# Designing a nanobody against a heavy metal sensor kinase

The target is a bacterial heavy metal sensor signal transduction histidine kinase.

Target sequence: MKSLPIVWQRLVDPEGNTCGRCGNTHESVLAAVEALKEILKPLDVAPILETREIDSESFRVDPSQSNRIWIAGKPIEEWLDAKVSSSCCDTVCEGAHCRTLEIGDRTFEVIPPGMVIKAALIAASKMVDSAKRAGGCACDTGCCTHRHSPF

Starting nanobody, numbered sequentially along the chain: QVQLQESGGGLVQPGGSLRLSCAASGFIISEYIMYWVRQAPEKGLEWVSTILPGSDQPYYKDSVKGRFTVSRDNAKNTLYLQMNSLKPEDAAQYYCAKFDEEDAYSWYNEDSRGQGTQVTVSS

Modelled complex:
Amino acid sequence: MKSLPIVWQRLVDPEGNTCGRCGNTHESVLAAVEALKEILKPLDVAPILETREIDSESFRVDPSQSNRIWIAGKPIEEWLDAKVSSSCCDTVCEGAHCRTLEIGDRTFEVIPPGMVIKAALIAASKMVDSAKRAGGCACDTGCCTHRHSPF
Amino acid sequence: QVQLQESGGGLVQPGGSLRLSCAASGFIISEYIMYWVRQAPEKGLEWVSTILPGSDQPYYKDSVKGRFTVSRDNAKNTLYLQMNSLKPEDAAQYYCAKFDEEDAYSWYNEDSRGQGTQVTVSS
Repeated sequence: MKSLPIVWQRLVDPEGNTCGRCGNTHESVLAAVEALKEILKPLDVAPILETREIDSESFRVDPSQSNRIWIAGKPIEEWLDAKVSSSCCDTVCEGAHCRTLEIGDRTFEVIPPGMVIKAALIAASKMVDSAKRAGGCACDTGCCTHRHSPF
Repeated sequence: QVQLQESGGGLVQPGGSLRLSCAASGFIISEYIMYWVRQAPEKGLEWVSTILPGSDQPYYKDSVKGRFTVSRDNAKNTLYLQMNSLKPEDAAQYYCAKFDEEDAYSWYNEDSRGQGTQVTVSS
């Protein structure tokens, strides 16, 4: 069974809290991973969630590193052909602009579970295609050095 | 005003074929992930197939892979499910569902699916 790595990164303050936007995205990611287990099972692919934290110092340097998702090593916005932008995290915008995703004319401050699923399905489809190519190439040209080819 | 209308169900013998249709209105079907799901009597909704926008990459439940083919006709704004080699366990009410970015399971939202079409498989 192959793994589809999903990495979700957010700010966690010294008390262990995150912002409401990140907390809601956490719920979205958990729900998406559960649904993906069912959808990807016929491909023999398992979604594997890794959560990462950044501290307040890292957040001050680059707030866009919070509320960030990677799927199969690529940022989610690349899978979705989306833009990364920012918006004020509160009703009063003072000093912090938190990550958003823009798709078409829609802006997502909380990344909803369907978006995670969409990106993961696109990524999973490319994993299967790459495995088929590698298998074909490796066996035909003697480049199967890792597969104990009889020749 | 998203609306989906399934059709093409019926009674077939085991080994037979049916093609289900899902006519969409209020949105452009080629821009969305679309699903086929089914519900057997006294069972929950079961995922059957997914088709991606753009590439039209399909995904299938393992038990239907090789027998079912999902496709869409963008000019008619219609999704299809070609079902071959039908088995008694395929008998169910079949629904198409539109991807909803708000839900992990778009097909549980009644606003995202149609009324369904019945497939009956009996000898």

No measurements enter this account: every structure and every effect on binding is a computed prediction.

Round 1. The binder's CDR3 receives F to L at position 99 and E to R at position 101. The predicted affinity trails far behind that of the starting nanobody, which remains the working design. Originally, F99 rests against target G114 and K118, while E101 forms a salt bridge with target R106 and a backbone hydrogen bond with G114. The variant cannot be placed reliably on the target. Charge repulsion from R106 and loss of the aromatic ring are both plausible causes.

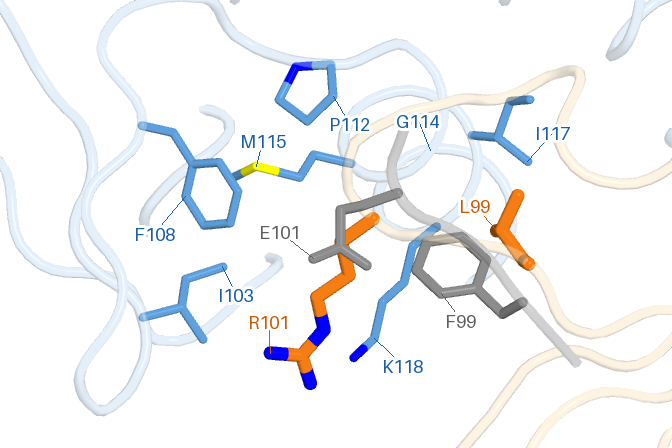
F to L at position 99 and E to R at position 101 near target F108, G114 and K118, with old side chains gray, new ones orange and target residues blue. These views use one predicted model apiece and draw its polar contacts as dashes; only those that persist from model to model count as bonds in the text.

Round 2. When P to D at position 53 and Q to I at position 57 enter CDR2, predicted affinity rises, and both are kept. P53 has no lasting contact, whereas D53 forms a salt bridge with target K118. I57 lies against target S125, as the glutamine did. The new charge pair is the likelier explanation, although the two effects are not separated.

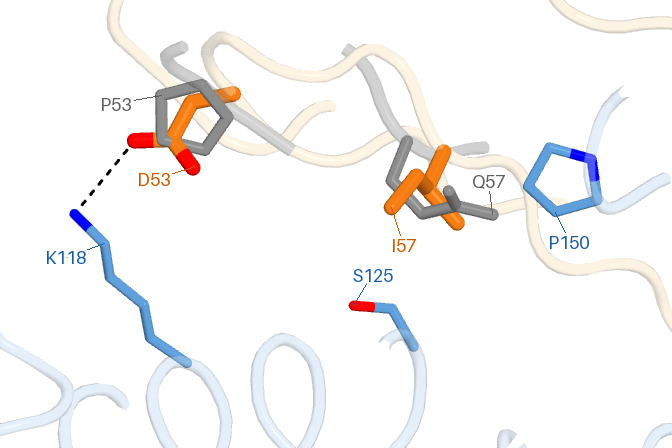
P to D at position 53 and Q to I at position 57, with target K118 and S125.

Round 3. If the binder acquires L to F at position 52 in CDR2 and A to V at position 104 in CDR3, the complex is expected to be much less stable. In the working design, L52 fits against target L121 and I122, and A104 against target A31. Both replacements are bulkier, so crowding is possible, but the variant gives no dependable complex to inspect. Neither is kept.

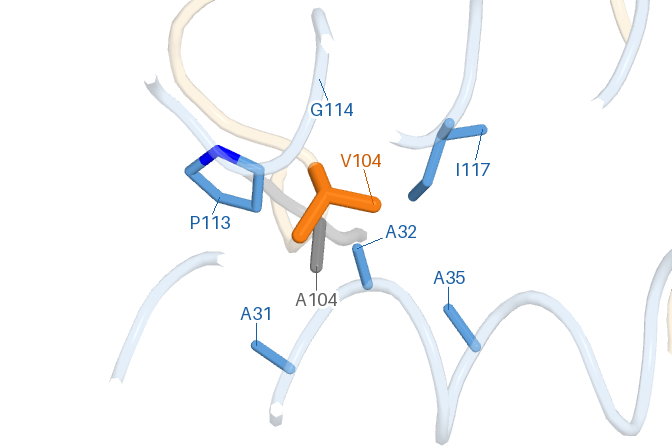
A to V at position 104, with target A31, A35 and P113.

Round 4. Once E to D at position 102 and S to P at position 106 are introduced into CDR3, the nanobody becomes a tighter binder in the model, and both carry forward. E102 grazes target F108, P112 and P113, and D102 only the last two. Position 106 has no steady partner in either form. The contacts do not explain the gain, though proline may help by restricting the loop's shape.

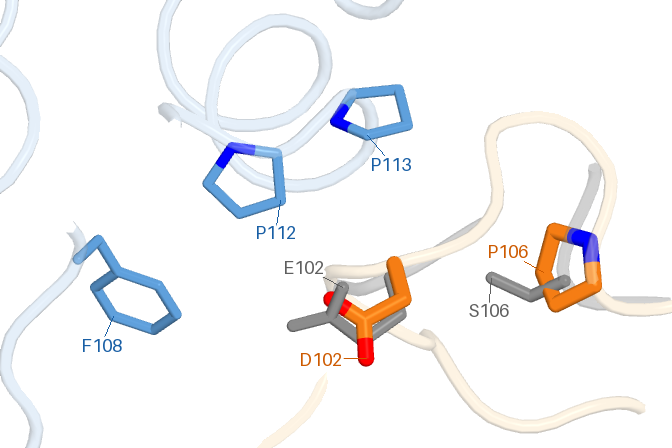
E to D at position 102 and S to P at position 106, with target F108, P112 and P113.

Round 5. Applied to CDR3, E to L at position 101 and A to K at position 104 are predicted to be highly detrimental, and are discarded. L101 lies against target M115 and K118, while the salt bridge to target R106 passes from E101 to binder D102. K104 gives up alanine's contact with target A31, and binder Y105 loses its hold on target A35. New contacts, including a salt bridge from binder K61 to target E38, apparently do not compensate.

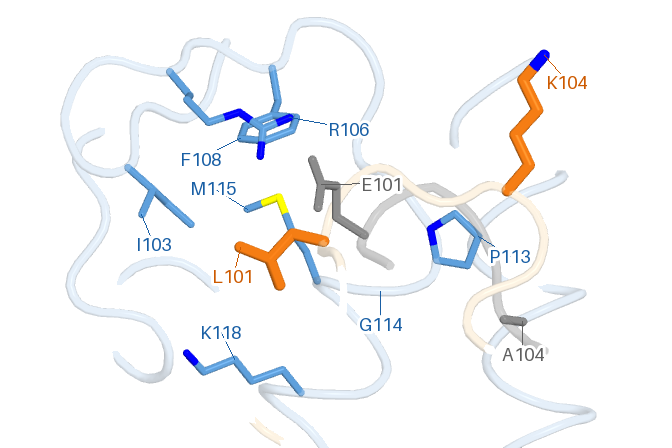
E to L at position 101 and A to K at position 104, with target R106, P113, M115 and K118.

Round 6. The computed affinity conferred by Y to V at position 35 in CDR1 and F to T at position 99 falls far short of the working design's, so neither stays. Y35 only brushes target I117, but F99 covers target G114, M115 and K118. No reliable binding arrangement emerges. Small, branched side chains probably cannot fill the space of the two rings.

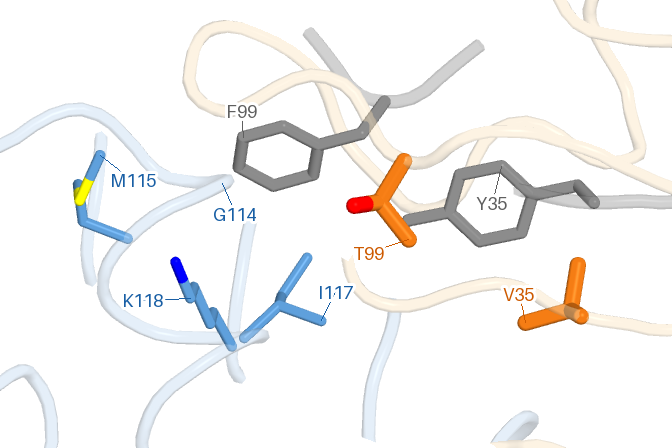
Y to V at position 35 and F to T at position 99, with target G114, M115, I117 and K118.

Round 7. When I to Q at position 33 in CDR1 and E to I at position 101 go into the binder, predicted affinity drops sharply, and the pair is rejected. I33 normally leans on target K118, whose side chain has a long hydrocarbon stem that glutamine may suit less well. I101 cannot reproduce the salt bridge to target R106. Either could matter, but the variant's placement is too uncertain to tell.

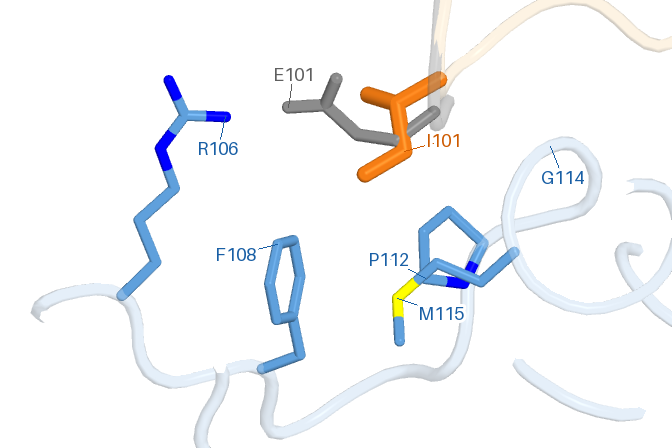
E to I at position 101, with target R106, F108 and M115.

Round 8. Assuming the binder acquires Y to M at position 59 in CDR2 and A to G at position 104, the modelled complex is far less stable. Y59 nestles among target I39, L40, L43 and L121 and hydrogen bonds to the L121 backbone. Methionine offers neither ring nor hydroxyl, and glycine lacks the methyl group of A104, which meets target A31. These losses may explain why no convincing complex forms. The working design stands.

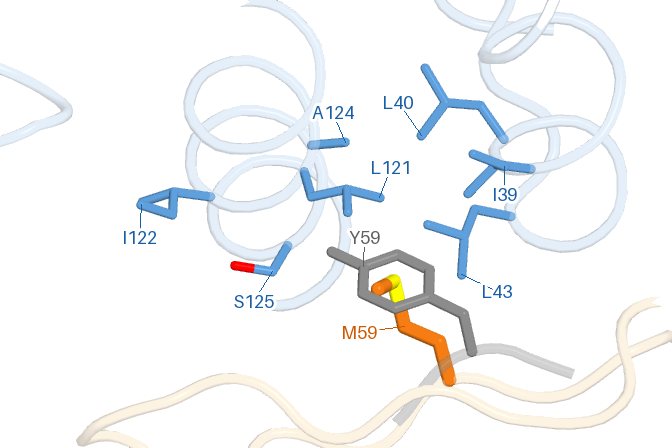
Y to M at position 59, with target I39, L40, L43 and L121.

Round 9. With F to W at position 99 and Y to I at position 105 introduced into CDR3, the nanobody is predicted to bind much more weakly, and both are dropped. W99 hydrogen bonds to the target G114 backbone and reaches I117 and L121, but I105 loses tyrosine's packing and hydrogen bond at target A35. The binder shifts, and E101 loses its backbone bond to target G114. The larger ring may gain its contacts at its neighbours' expense.

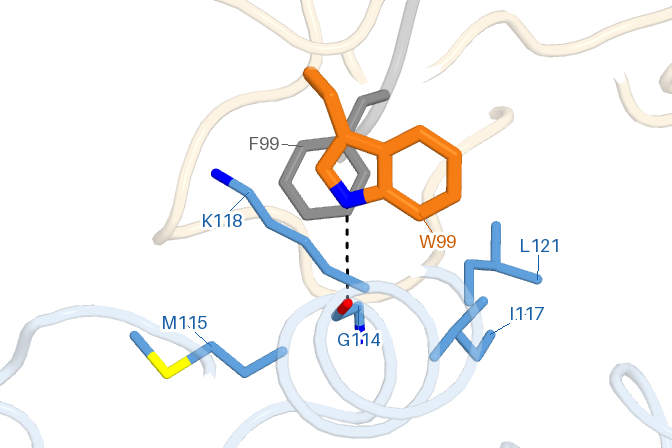
F to W at position 99, with target G114, I117, K118 and L121.

Round 10. Together, E to L at position 101 and D to G at position 103 in CDR3 are predicted to be detrimental, and are not retained. L101 meets target G114, M115 and K118, and binder D102 again takes over target R106. Position 103 only skims the target before and after. Binder F99 trades target M115 and K118 for I117, and binder A104 leaves target A31, perhaps because glycine loosens the loop.

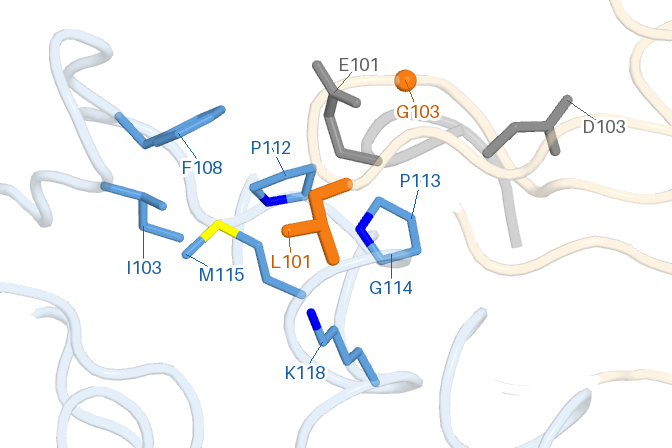
E to L at position 101 and D to G at position 103, with target P113, M115 and K118.

Round 11. The affinity expected from Y to F at position 35 and D to G at position 103 is far below that of the working design, which is unchanged. Y35 only grazes target I117, and D103 target P113 and G114, so direct contacts do not explain why the variant finds no reliable fit. The tyrosine hydroxyl or the aspartate may support the binder's own structure.

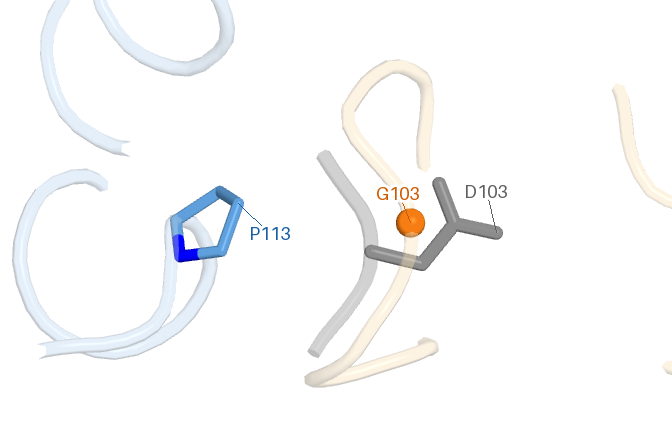
D to G at position 103, with target P113.

Round 12. When E to L at position 101 and W to F at position 107 enter CDR3, predicted affinity rises, giving a new working design. L101 gives up glutamate's salt bridge and backbone bond and sits against target M115 and K118. Unlike W107, which has no steady partner, F107 reaches the hydrophobic target residues I39 and I117. The binder shifts, pairing its framework K61 with target E38 and bringing its K65 onto target P42. Since L101 also appears in two rejected variants, its value seems to depend on the accompanying substitution.

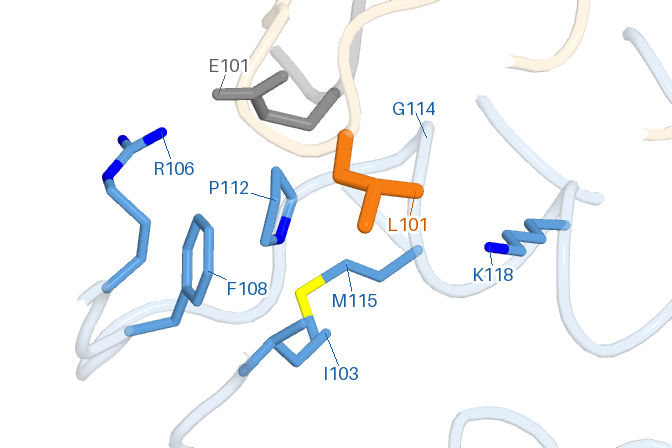
E to L at position 101, with target R106, M115 and K118.

Round 13. If the binder takes on L to V at position 101 and D to Y at position 102, the complex is expected to be less stable, so neither is adopted. V101 keeps leucine's contacts and adds a backbone hydrogen bond to target M115. Y102 still lies against target R106 and F108, but cannot form the salt bridge that D102 now makes with R106. The lost charge is a plausible cause.

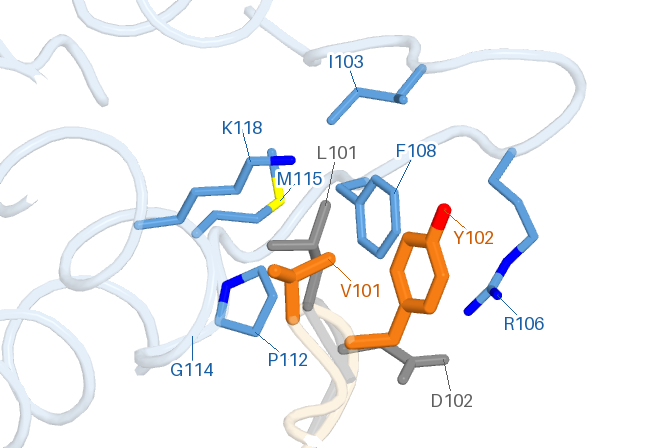
L to V at position 101 and D to Y at position 102, with target R106, F108 and M115.

Round 14. Once F to L at position 99 and L to E at position 101 are introduced, the nanobody becomes a much weaker binder in the model. L99 keeps phenylalanine's contact with target G114 but not I117. E101 regains target R106 while leaving M115 and K118, and binder K61 and K65 lose target E38 and P42. The restored salt bridge apparently cannot offset these losses, and the pair is discarded.

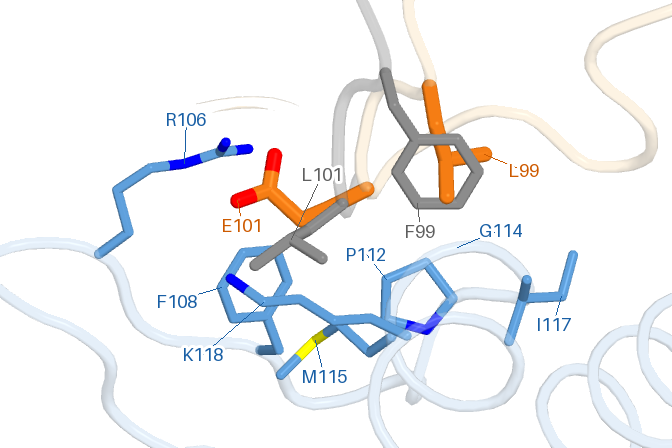
F to L at position 99 and L to E at position 101, with target R106, G114 and I117.

Round 15. Applied to CDR3, F to L at position 107 and E to P at position 110 are predicted to be beneficial, and both are kept. L107 retains target I39 but releases I117, and position 110 has no steady contact before or after. Binder Y108 now settles against target A35 and hydrogen bonds to target E38. A smaller neighbour, a stiffer backbone or both may help position this tyrosine.

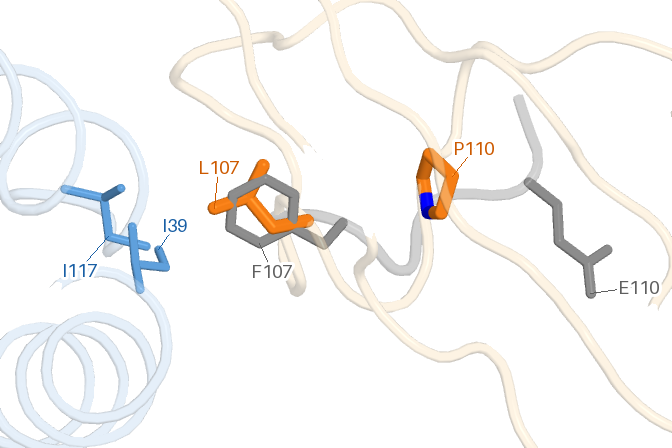
F to L at position 107 and E to P at position 110, with target I39 and I117 and the old binder overlaid on the new pose.

Round 16. The predicted affinity conferred by D to S at position 53 and D to N at position 103 trails the working design's by a wide margin, and neither stays. S53 loses the salt bridge to target K118, and N103 loses a faint contact with target P113. The binder moves, and its P106 also leaves P113. This is consistent with a useful charge at position 53, although two acidic groups disappear together.

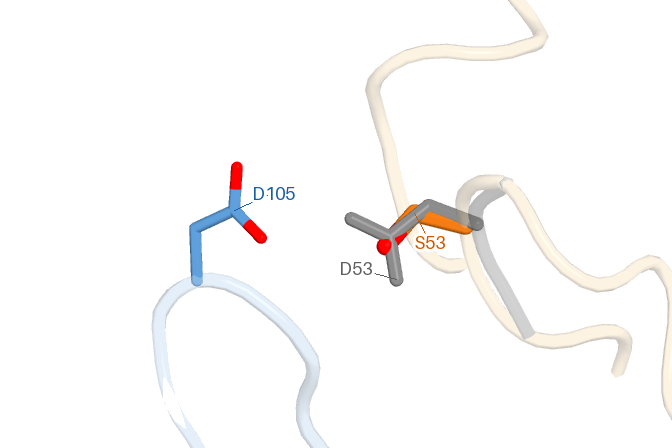
D to S at position 53, with target D105 and the old binder overlaid on the new pose.

Round 17. When I to Q at position 57 and A to L at position 104 are put into the binder, computed affinity falls steeply, and both are rejected. I57 touches target S125 and R133, whereas Q57 keeps only S125. A104 by now only brushes target P113, and L104 adds just a glancing contact with target A31. The binder shifts, possibly through lost packing in CDR2 or extra bulk in CDR3.

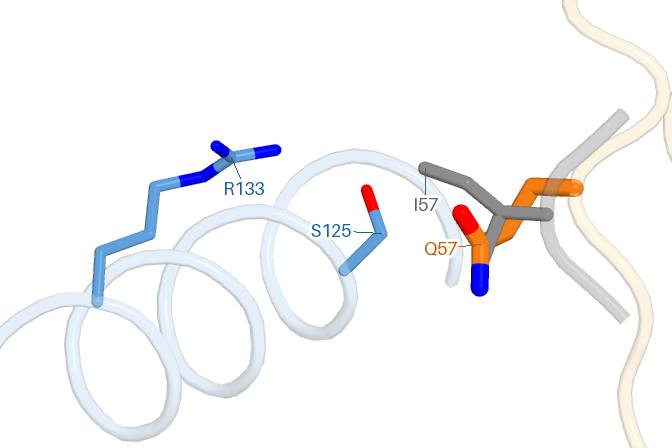
I to Q at position 57, with target S125 and R133.

Round 18. Assuming the binder acquires D to Y at position 103 and P to K at position 106, the complex is predicted to be far less stable. P106 rests on target P113 and D103 grazes it, but neither replacement holds a contact, and binder Y108 slips off target A35. The loop may depend on proline's rigidity or on the aspartate for its shape. Neither substitution is kept.

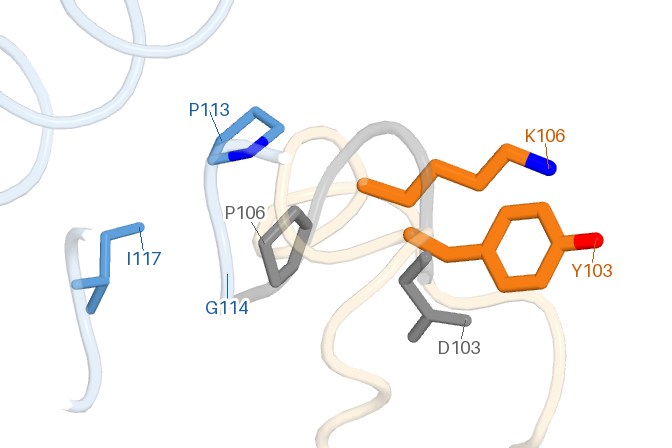
D to Y at position 103 and P to K at position 106, with target P113, G114 and I117.

The best design overall is that of round 15, which also carries the substitutions of rounds 2, 4 and 12. It is predicted to bind far better than the starting nanobody, and its interface is modelled with confidence.

Final sequence: QVQLQESGGGLVQPGGSLRLSCAASGFIISEYIMYWVRQAPEKGLEWVSTILDGSDIPYYKDSVKGRFTVSRDNAKNTLYLQMNSLKPEDAAQYYCAKFDLDDAYPLYNPDSRGQGTQVTVSS

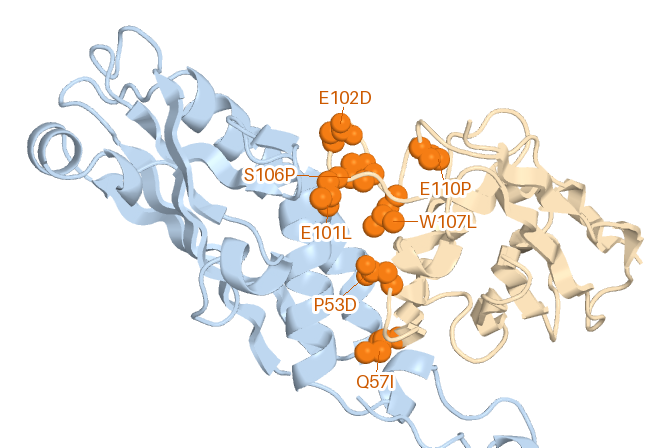
The whole final complex, with the target pale blue, the binder pale orange and side chains that differ from the start as orange spheres.

Against this target, the predictions favor hydrophobic packing on the helical stretches A35 to L43 and P113 to S125, supported by complementary charges. On the binder, that means tyrosine at position 59 for packing and backbone hydrogen bonds, phenylalanine at 99, and aliphatic side chains at 33, 52, 57, 101 and 107. Binder W47 and Y108 add aromatic contacts around target A35, E38 and I39. Aspartates at binder positions 53 and 102 pair with target K118 and R106, and lysine at 61 pairs with target E38. Prolines at 106 and 110 accompany predicted gains, perhaps by steadying CDR3.

The predictions disfavor variants that replace binder F99 or Y59, enlarge L52, put a positive charge at 101, or leave target K118 or R106 without an acidic partner. Every variant altering binder Y35, D103 or A104 also fares worse, so a lightly contacting residue is not necessarily free to change. Because the substitutions come in pairs, each single-position preference remains an inference.